# Tuning a nanobody against a bacterial DUF3806 protein

The target, a bacterial DUF3806 domain-containing protein: MKTHVEFRSDKFPPYEGEEEEINPDLLGKRLAEYLEQKLNAEGIETGEMNPEDWGWVLPIKNDSFSLWIGCGHYQEYSDGYLCFVIPSKPVIRRFFKKIDTTQKVSRITDALDNIFTSDPDIRNVRWWDESEVNL

The starting nanobody (VHH): DVQLQESGGGSVQAGGSLTLSCTASGLILFFDLLGWYRQAPGKERELIATIIVGPLLFYKDSVQGRFIITRDNTGDNTKSTVTLQMNRLKPEDTAVYYCNTWDVDEFEYTWGQGTRVTVSS

Computed backbone of the complex, before any changes:
Amino acid sequence: MKTHVEFRSDKFPPYEGEEEEINPDLLGKRLAEYLEQKLNAEGIETGEMNPEDWGWVLPIKNDSFSLWIGCGHYQEYSDGYLCFVIPSKPVIRRFFKKIDTTQKVSRITDALDNIFTSDPDIRNVRWWDESEVNL
Amino acid sequence: DVQLQESGGGSVQAGGSLTLSCTASGLILFFDLLGWYRQAPGKERELIATIIVGPLLFYKDSVQGRFIITRDNTGDNTKSTVTLQMNRLKPEDTAVYYCNTWDVDEFEYTWGQGTRVTVSS
Repeated sequence: MKTHVEFRSDKFPPYEGEEEEINPDLLGKRLAEYLEQKLNAEGIETGEMNPEDWGWVLPIKNDSFSLWIGCGHYQEYSDGYLCFVIPSKPVIRRFFKKIDTTQKVSRITDALDNIFTSDPDIRNVRWWDESEVNL
Repeated sequence: DVQLQESGGGSVQAGGSLTLSCTASGLILFFDLLGWYRQAPGKERELIATIIVGPLLFYKDSVQGRFIITRDNTGDNTKSTVTLQMNRLKPEDTAVYYCNTWDVDEFEYTWGQGTRVTVSS
């Protein structure tokens, strides 16, 4: 299941002082705000975005299991970004039950793909599967 | 529950090298974030490197170019090893180094007990 996507864009520069608020090397606040706006405009309800040491979390409303998007700066390029959808597994376990995640996760990954490929300021969109990210 | 065990700390002269190792036991998800933090005396704990997979990694500016983080998942996803190669060590690198993982399913951090690194001038 392809749940990680990288791309390049000049439209998500850091805010003044962002480097001092949270982890200065892991930026991504503008990207998280952009995704929040775009997803809600498509009818995908998000929760309140929050910072983590590695980037930003954008929760997605889901009654069945915890569903969210992580995003941040992809350090290899000055204009590189990474987003990923969690859960990344097609089956998860909660309270001794197996829960299929594929339909809910694919709805989010399809929405992200549409958002990124429809934006002319976003370049080099590439999705990764589990076999491509294991080293 | 995931348990983290650090090793490889010790004393070294400035300019020297050390390799820290962290073995994670328990269920580690493929996309769980693994990282190294450090805490110098009298300072807050700071993130210095994190890794998801291969080229998807981050370094704090003060260690970039000197420290190398790598991850190896052996066999299945019940055991992972994260290594921090520290080169050209400086006295300001003196700290307790903590391995951590961020459990994306439980939305929480798990910490090791730490390993001490002392760099003498």

The site lay mostly on target strands and loops. It mixed aromatic residues (W54, W68, Y74, W128), aliphatic ones (L82, I86, V133) and acids (D25, E52, D53, E76, E130). Every structure and binding effect below was computed, and none was measured.

Each trial made replacements in the binder and was compared with the baseline, the best design so far. Numbering runs sequentially along each chain and follows no antibody scheme.

## 1. D105→E

This replacement lengthened an acidic side chain in CDR3. The starting design could not be placed reliably on the target, so D105 had no assignable partners. The short version for D105→E: likely no change in predicted binding. The variant's placement was also uncertain, and the starting design remained the baseline.

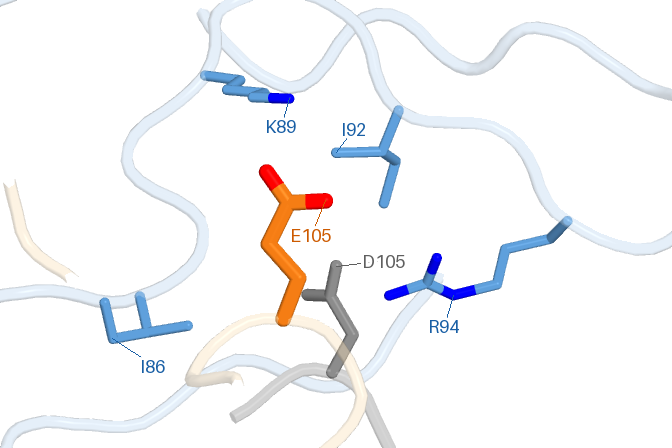
D105→E, with the old side chain gray, the new one orange, and target I86, K89, I92 and R94 blue. Each close-up shows one of several predicted models, with close polar atoms joined by dashes; a bond that most other predictions lack is treated as absent in the text.

## 2. F30→N/G54→S

Polar side chains went into CDR1 and CDR2, at positions with no known partners. Predicted binding by this variant surpassed that of the baseline, and both replacements were kept. A defined complex emerged, with binder N30 against target E130 and V133, and binder S54 grazing target E76 and W128. Shedding a bulky ring or restraining a flexible loop may have helped, but the two effects were not separated.

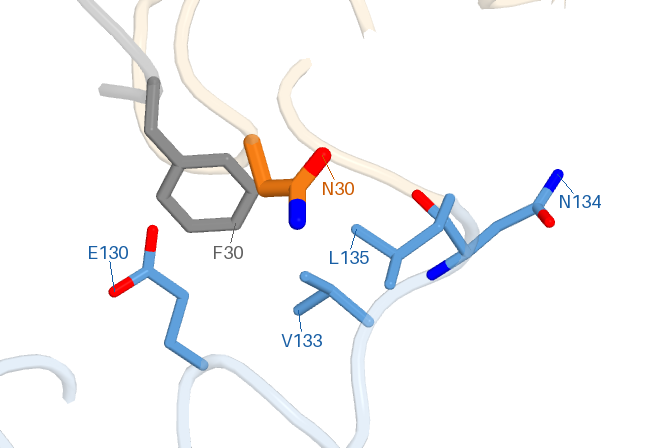
F30→N beside target E130, V133, N134 and L135.

## 3. I52→E

Binder I52, in CDR2, had lightly touched target H4 and L82. I52→E appeared highly detrimental to modelled binding and was discarded. No dependable binding geometry remained, perhaps because a carboxylate was costly to bury beside the target's leucine.

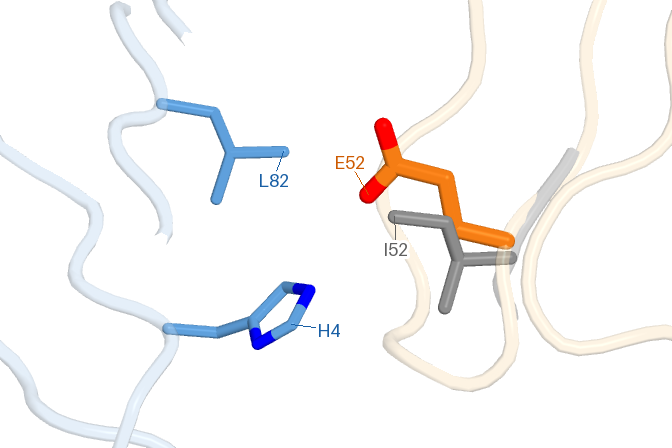
I52→E laid onto the earlier pose, with target H4 and L82.

## 4. V53→P/L57→Y

In CDR2, V53 had rested on target W128 and V133, while L57 skimmed target Y74, Q75 and E76. Under this pair, expected affinity moved downward, and the baseline stood. The variant had no trustworthy placement. Proline restricts the backbone and may have distorted the loop, though either replacement could have contributed.

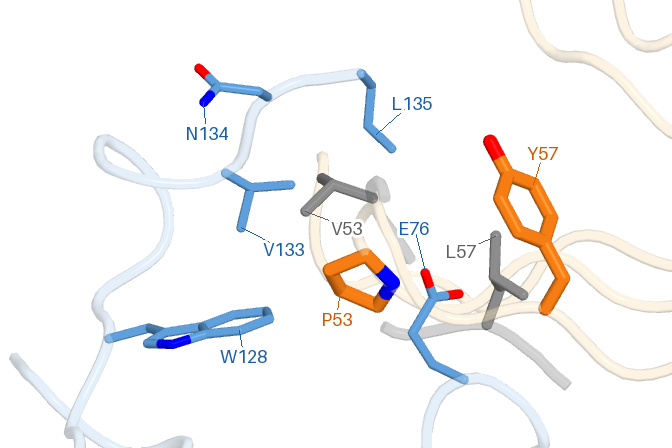
V53→P/L57→Y with target E76, W128, V133, N134 and L135.

## 5. N30→Y

Binder N30 had leaned on target E130 and V133. The short version for N30→Y: likely no change in computed binding, so asparagine stayed. The binder shifted, leaving Y30 without a steady partner. Binder F31 lost target H4 and D129, but binder D32 gained a hydrogen bond to target S88, and binder I52 settled against target L82 and F84. These changes plausibly cancelled out.

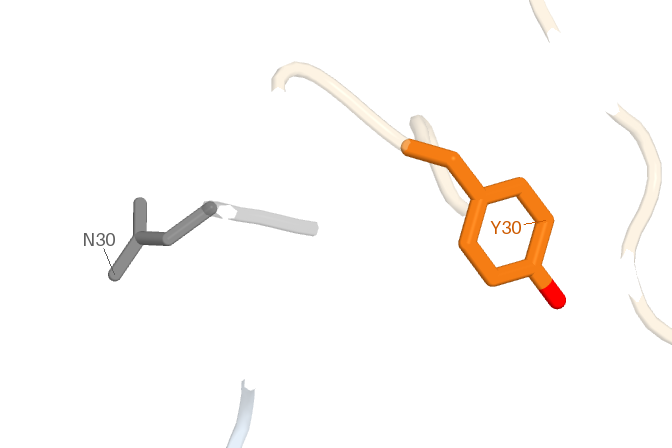
N30→Y, with the old binder laid onto the new pose and no target residue near enough to draw.

## 6. F31→Y/V104→I

F31 in CDR1 had nestled among target H4, W128, D129, E130 and V133, and V104 in CDR3 had met target I86. Predicted binding by this variant trailed that of the baseline, and neither replacement was kept. The complex became uncertain. An added hydroxyl or methyl group might have crowded a snug contact.

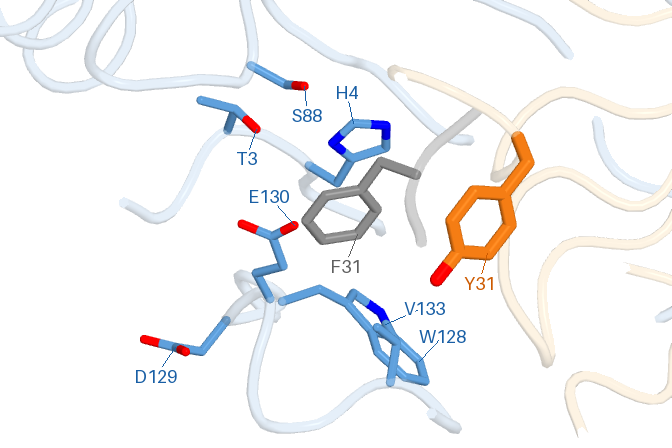
F31→Y laid onto the earlier pose, among target H4, W128, D129, E130 and V133.

## 7. I52→V/L57→E

Both CDR2 residues had made only glancing contacts, I52 with target H4 and L82, and L57 with target Y74, Q75 and E76. The pair appeared detrimental to predicted binding and was dropped. No reliable arrangement was found. The new glutamate may have repelled target E76, or the smaller valine may have supported the loop less well.

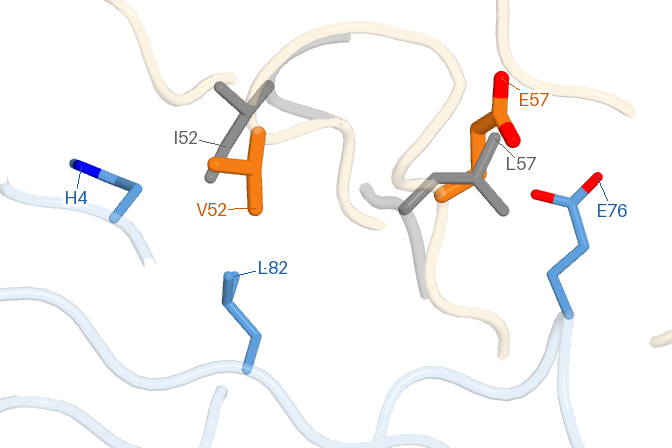
I52→V/L57→E laid onto the earlier pose, with target H4, E76 and L82.

## 8. L33→F

L33 in CDR1 had lain against target W54. Under L33→F, modelled affinity did not move appreciably, so leucine stayed. The ring reached target F84 as well as W54, and the binder shifted. Binder D105 gained hydrogen bonds to target S88, while framework Y37 lost its bond to target D53, apparently an even trade.

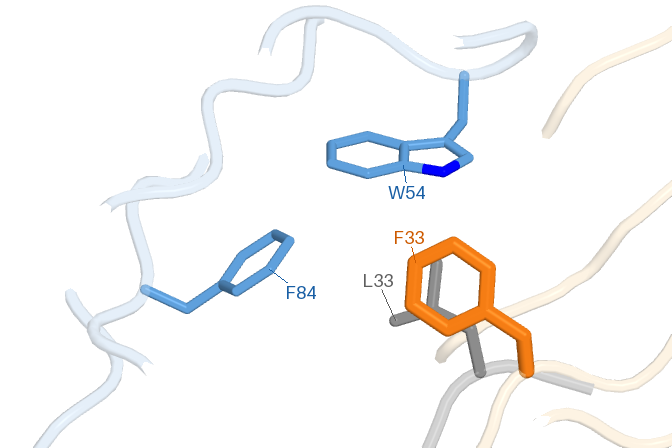
L33→F beside target W54 and F84.

## 9. N30→H/F31→Y

These CDR1 neighbours had shared target E130 and V133, with F31 also reaching target H4, W128 and D129. The short version for this pair: likely worse predicted binding, leaving the baseline unchanged. The variant could not be positioned with confidence. Both trials containing Y31 had now lost ground, casting suspicion on its hydroxyl, although neither tested it alone.

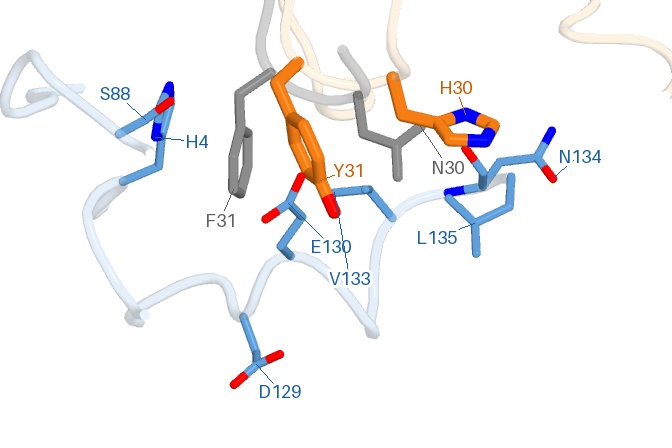
N30→H/F31→Y laid onto the earlier pose, near target H4, D129, E130 and V133.

## 10. F31→W

Here binder F31 alone was replaced, in its niche among target H4, W128, D129, E130 and V133. Computed binding by the F31→W variant surpassed that of the baseline, and it was adopted. Tryptophan kept all those partners except D129, and binder D105 gained hydrogen bonds to the backbone and side chain of target S88. The broad indole may have covered this patch better without projecting a hydroxyl as tyrosine would.

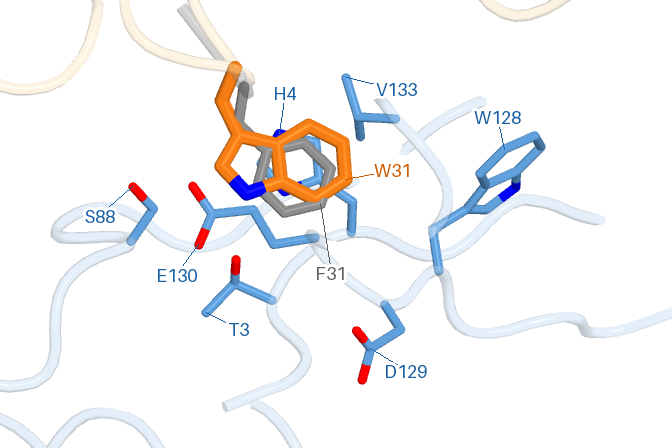
F31→W among target H4, W128, D129, E130 and V133.

## 11. D105→Y

Binder D105 had just acquired those hydrogen bonds to target S88. D105→Y appeared detrimental to predicted binding and was set aside. The binder shifted, Y105 lay against target I92 instead, and binder N30 lost target V133. The new packing probably failed to repay the lost polar contacts.

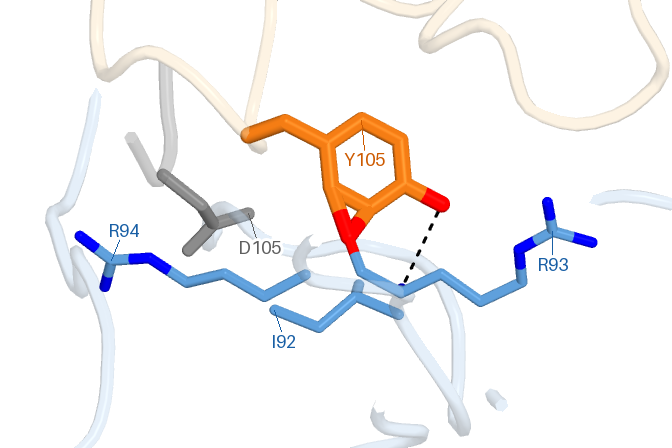
D105→Y with target I92, R93 and R94, the old binder laid onto the new pose.

## 12. F107→L

F107 in CDR3 had pressed against target W68. Under F107→L, expected affinity moved downward, so phenylalanine stayed. Leucine touched the same residue, so the contacts alone did not explain the loss. A flat ring may simply have matched tryptophan better.

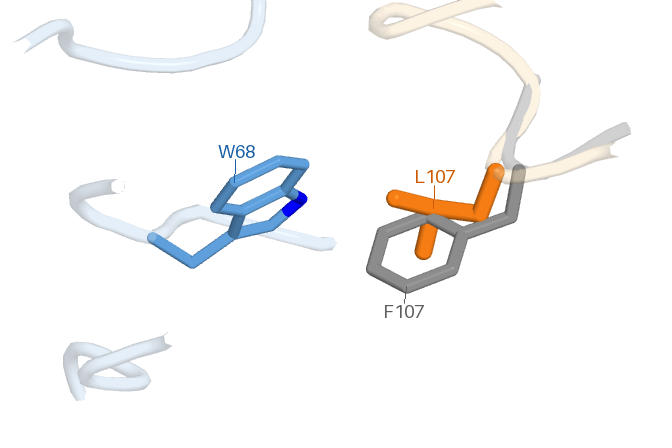
F107→L beside target W68.

## 13. L29→N

L29 in CDR1 had only brushed target K89. The short version for L29→N: likely better predicted binding, and a new baseline. N29 lightly met target S88, K89 and E130, polar surroundings that probably suited an amide. Elsewhere, binder P55 gained a backbone hydrogen bond with target E76 and binder F107 reached target V57, though binder D105 lost its bond to the backbone of target S88.

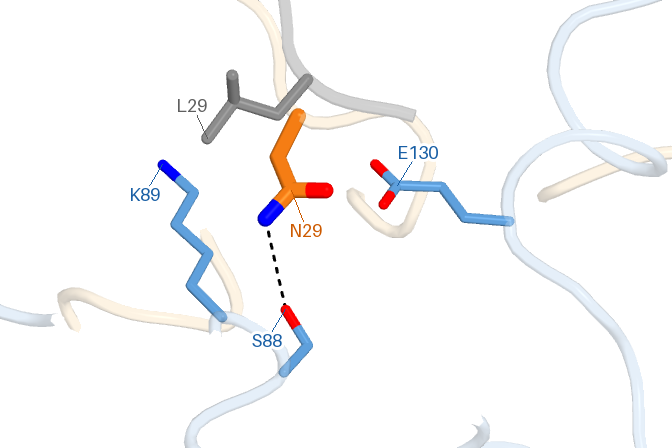
L29→N near target S88, K89 and E130.

## 14. W31→F/L33→I

Binder W31 had covered target H4, W128, E130 and V133, and binder L33 had touched target W54 and Y74. Modelled binding by this variant trailed that of the baseline, which was retained. Of those partners, F31 kept only H4 and V133, and I33 only W54. CDR2 also lost backbone pairing with target Q75 and E76. The result fitted the earlier preference for tryptophan, though isoleucine may have shared the blame.

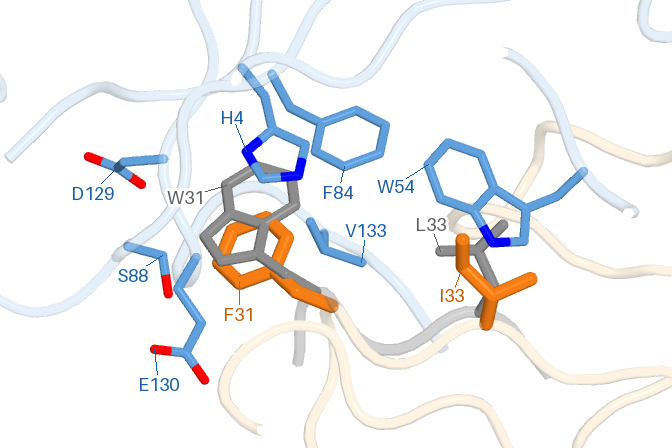
W31→F/L33→I with target H4, W54, F84, E130 and V133.

## 15. T50→A/P55→G

In CDR2, T50 had contacted target Y74, while P55 sat against target E76 and W128 and bonded to the E76 backbone. The pair appeared severely detrimental to computed binding and was rejected. A50 had no stable partner, and G55 merely grazed target E76. Lost packing and a looser loop were both plausible causes.

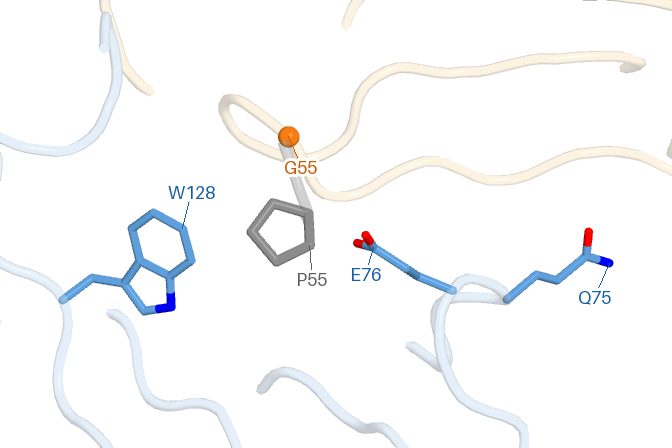
P55→G near target Q75, E76 and W128.

## 16. L57→Y/W102→F

Binder L57 had touched target E76 and shared a backbone hydrogen bond with target Q75. W102 in CDR3 had contacted target W54 and W68. Under this pair, predicted affinity moved upward, and both replacements were kept. Y57 hydrogen-bonded to target E76, while F102 retained only target W54. Binder N30 gained a hydrogen bond to target E130, and framework L47 met target D53 and W54. The new bonds may have helped, but neither replacement could be credited alone. Y57 had also been part of the loss in trial 4, so the proline or the earlier background probably mattered there.

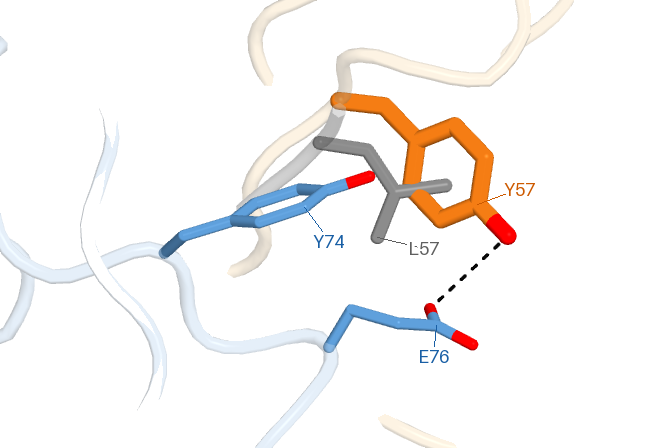
L57→Y beside target Y74 and E76.

## The resulting design

The best design, from trial 16: DVQLQESGGGSVQAGGSLTLSCTASGLINNWDLLGWYRQAPGKERELIATIIVSPLYFYKDSVQGRFIITRDNTGDNTKSTVTLQMNRLKPEDTAVYYCNTFDVDEFEYTWGQGTRVTVSS

It carried L29→N/F30→N/F31→W/G54→S/L57→Y/W102→F. Its predicted binding was far better than that of the starting design, and its interface was modelled with confidence.

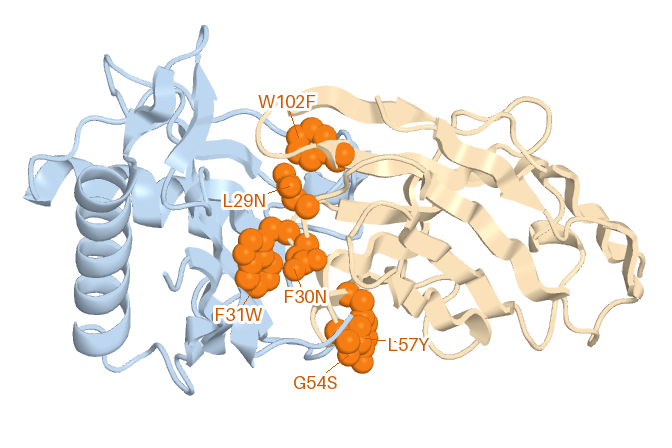
The final complex, with the target pale blue, the binder pale orange, and side chains that differ from the start as orange spheres.

## What this target wants from a binder

In CDR1, the predictions favored tryptophan at 31, against target H4, W128, E130 and V133. Small amides suited 29 and 30, although tyrosine was tolerated at 30.

In CDR2, they favored keeping T50, I52, V53 and P55, with Y57 offering a hydrogen bond to target E76. In CDR3, the best design set nonpolar F102, V104 and F107 against target W54, W68 and I86. A ring was preferred to leucine at 107, and aspartate to tyrosine at 105.

Polar binder residues that were never varied also supported the modelled interface. Y37 hydrogen-bonded to target D53, Y109 did so to target E52 and W54, and K60 formed a salt bridge with target D25.

The predictions argued most strongly against glutamate at binder position 52 and against trimming 50 and 55 together. Tyrosine at 31, proline at 53 and glutamate at 57 also warranted caution, though each was seen only alongside another replacement.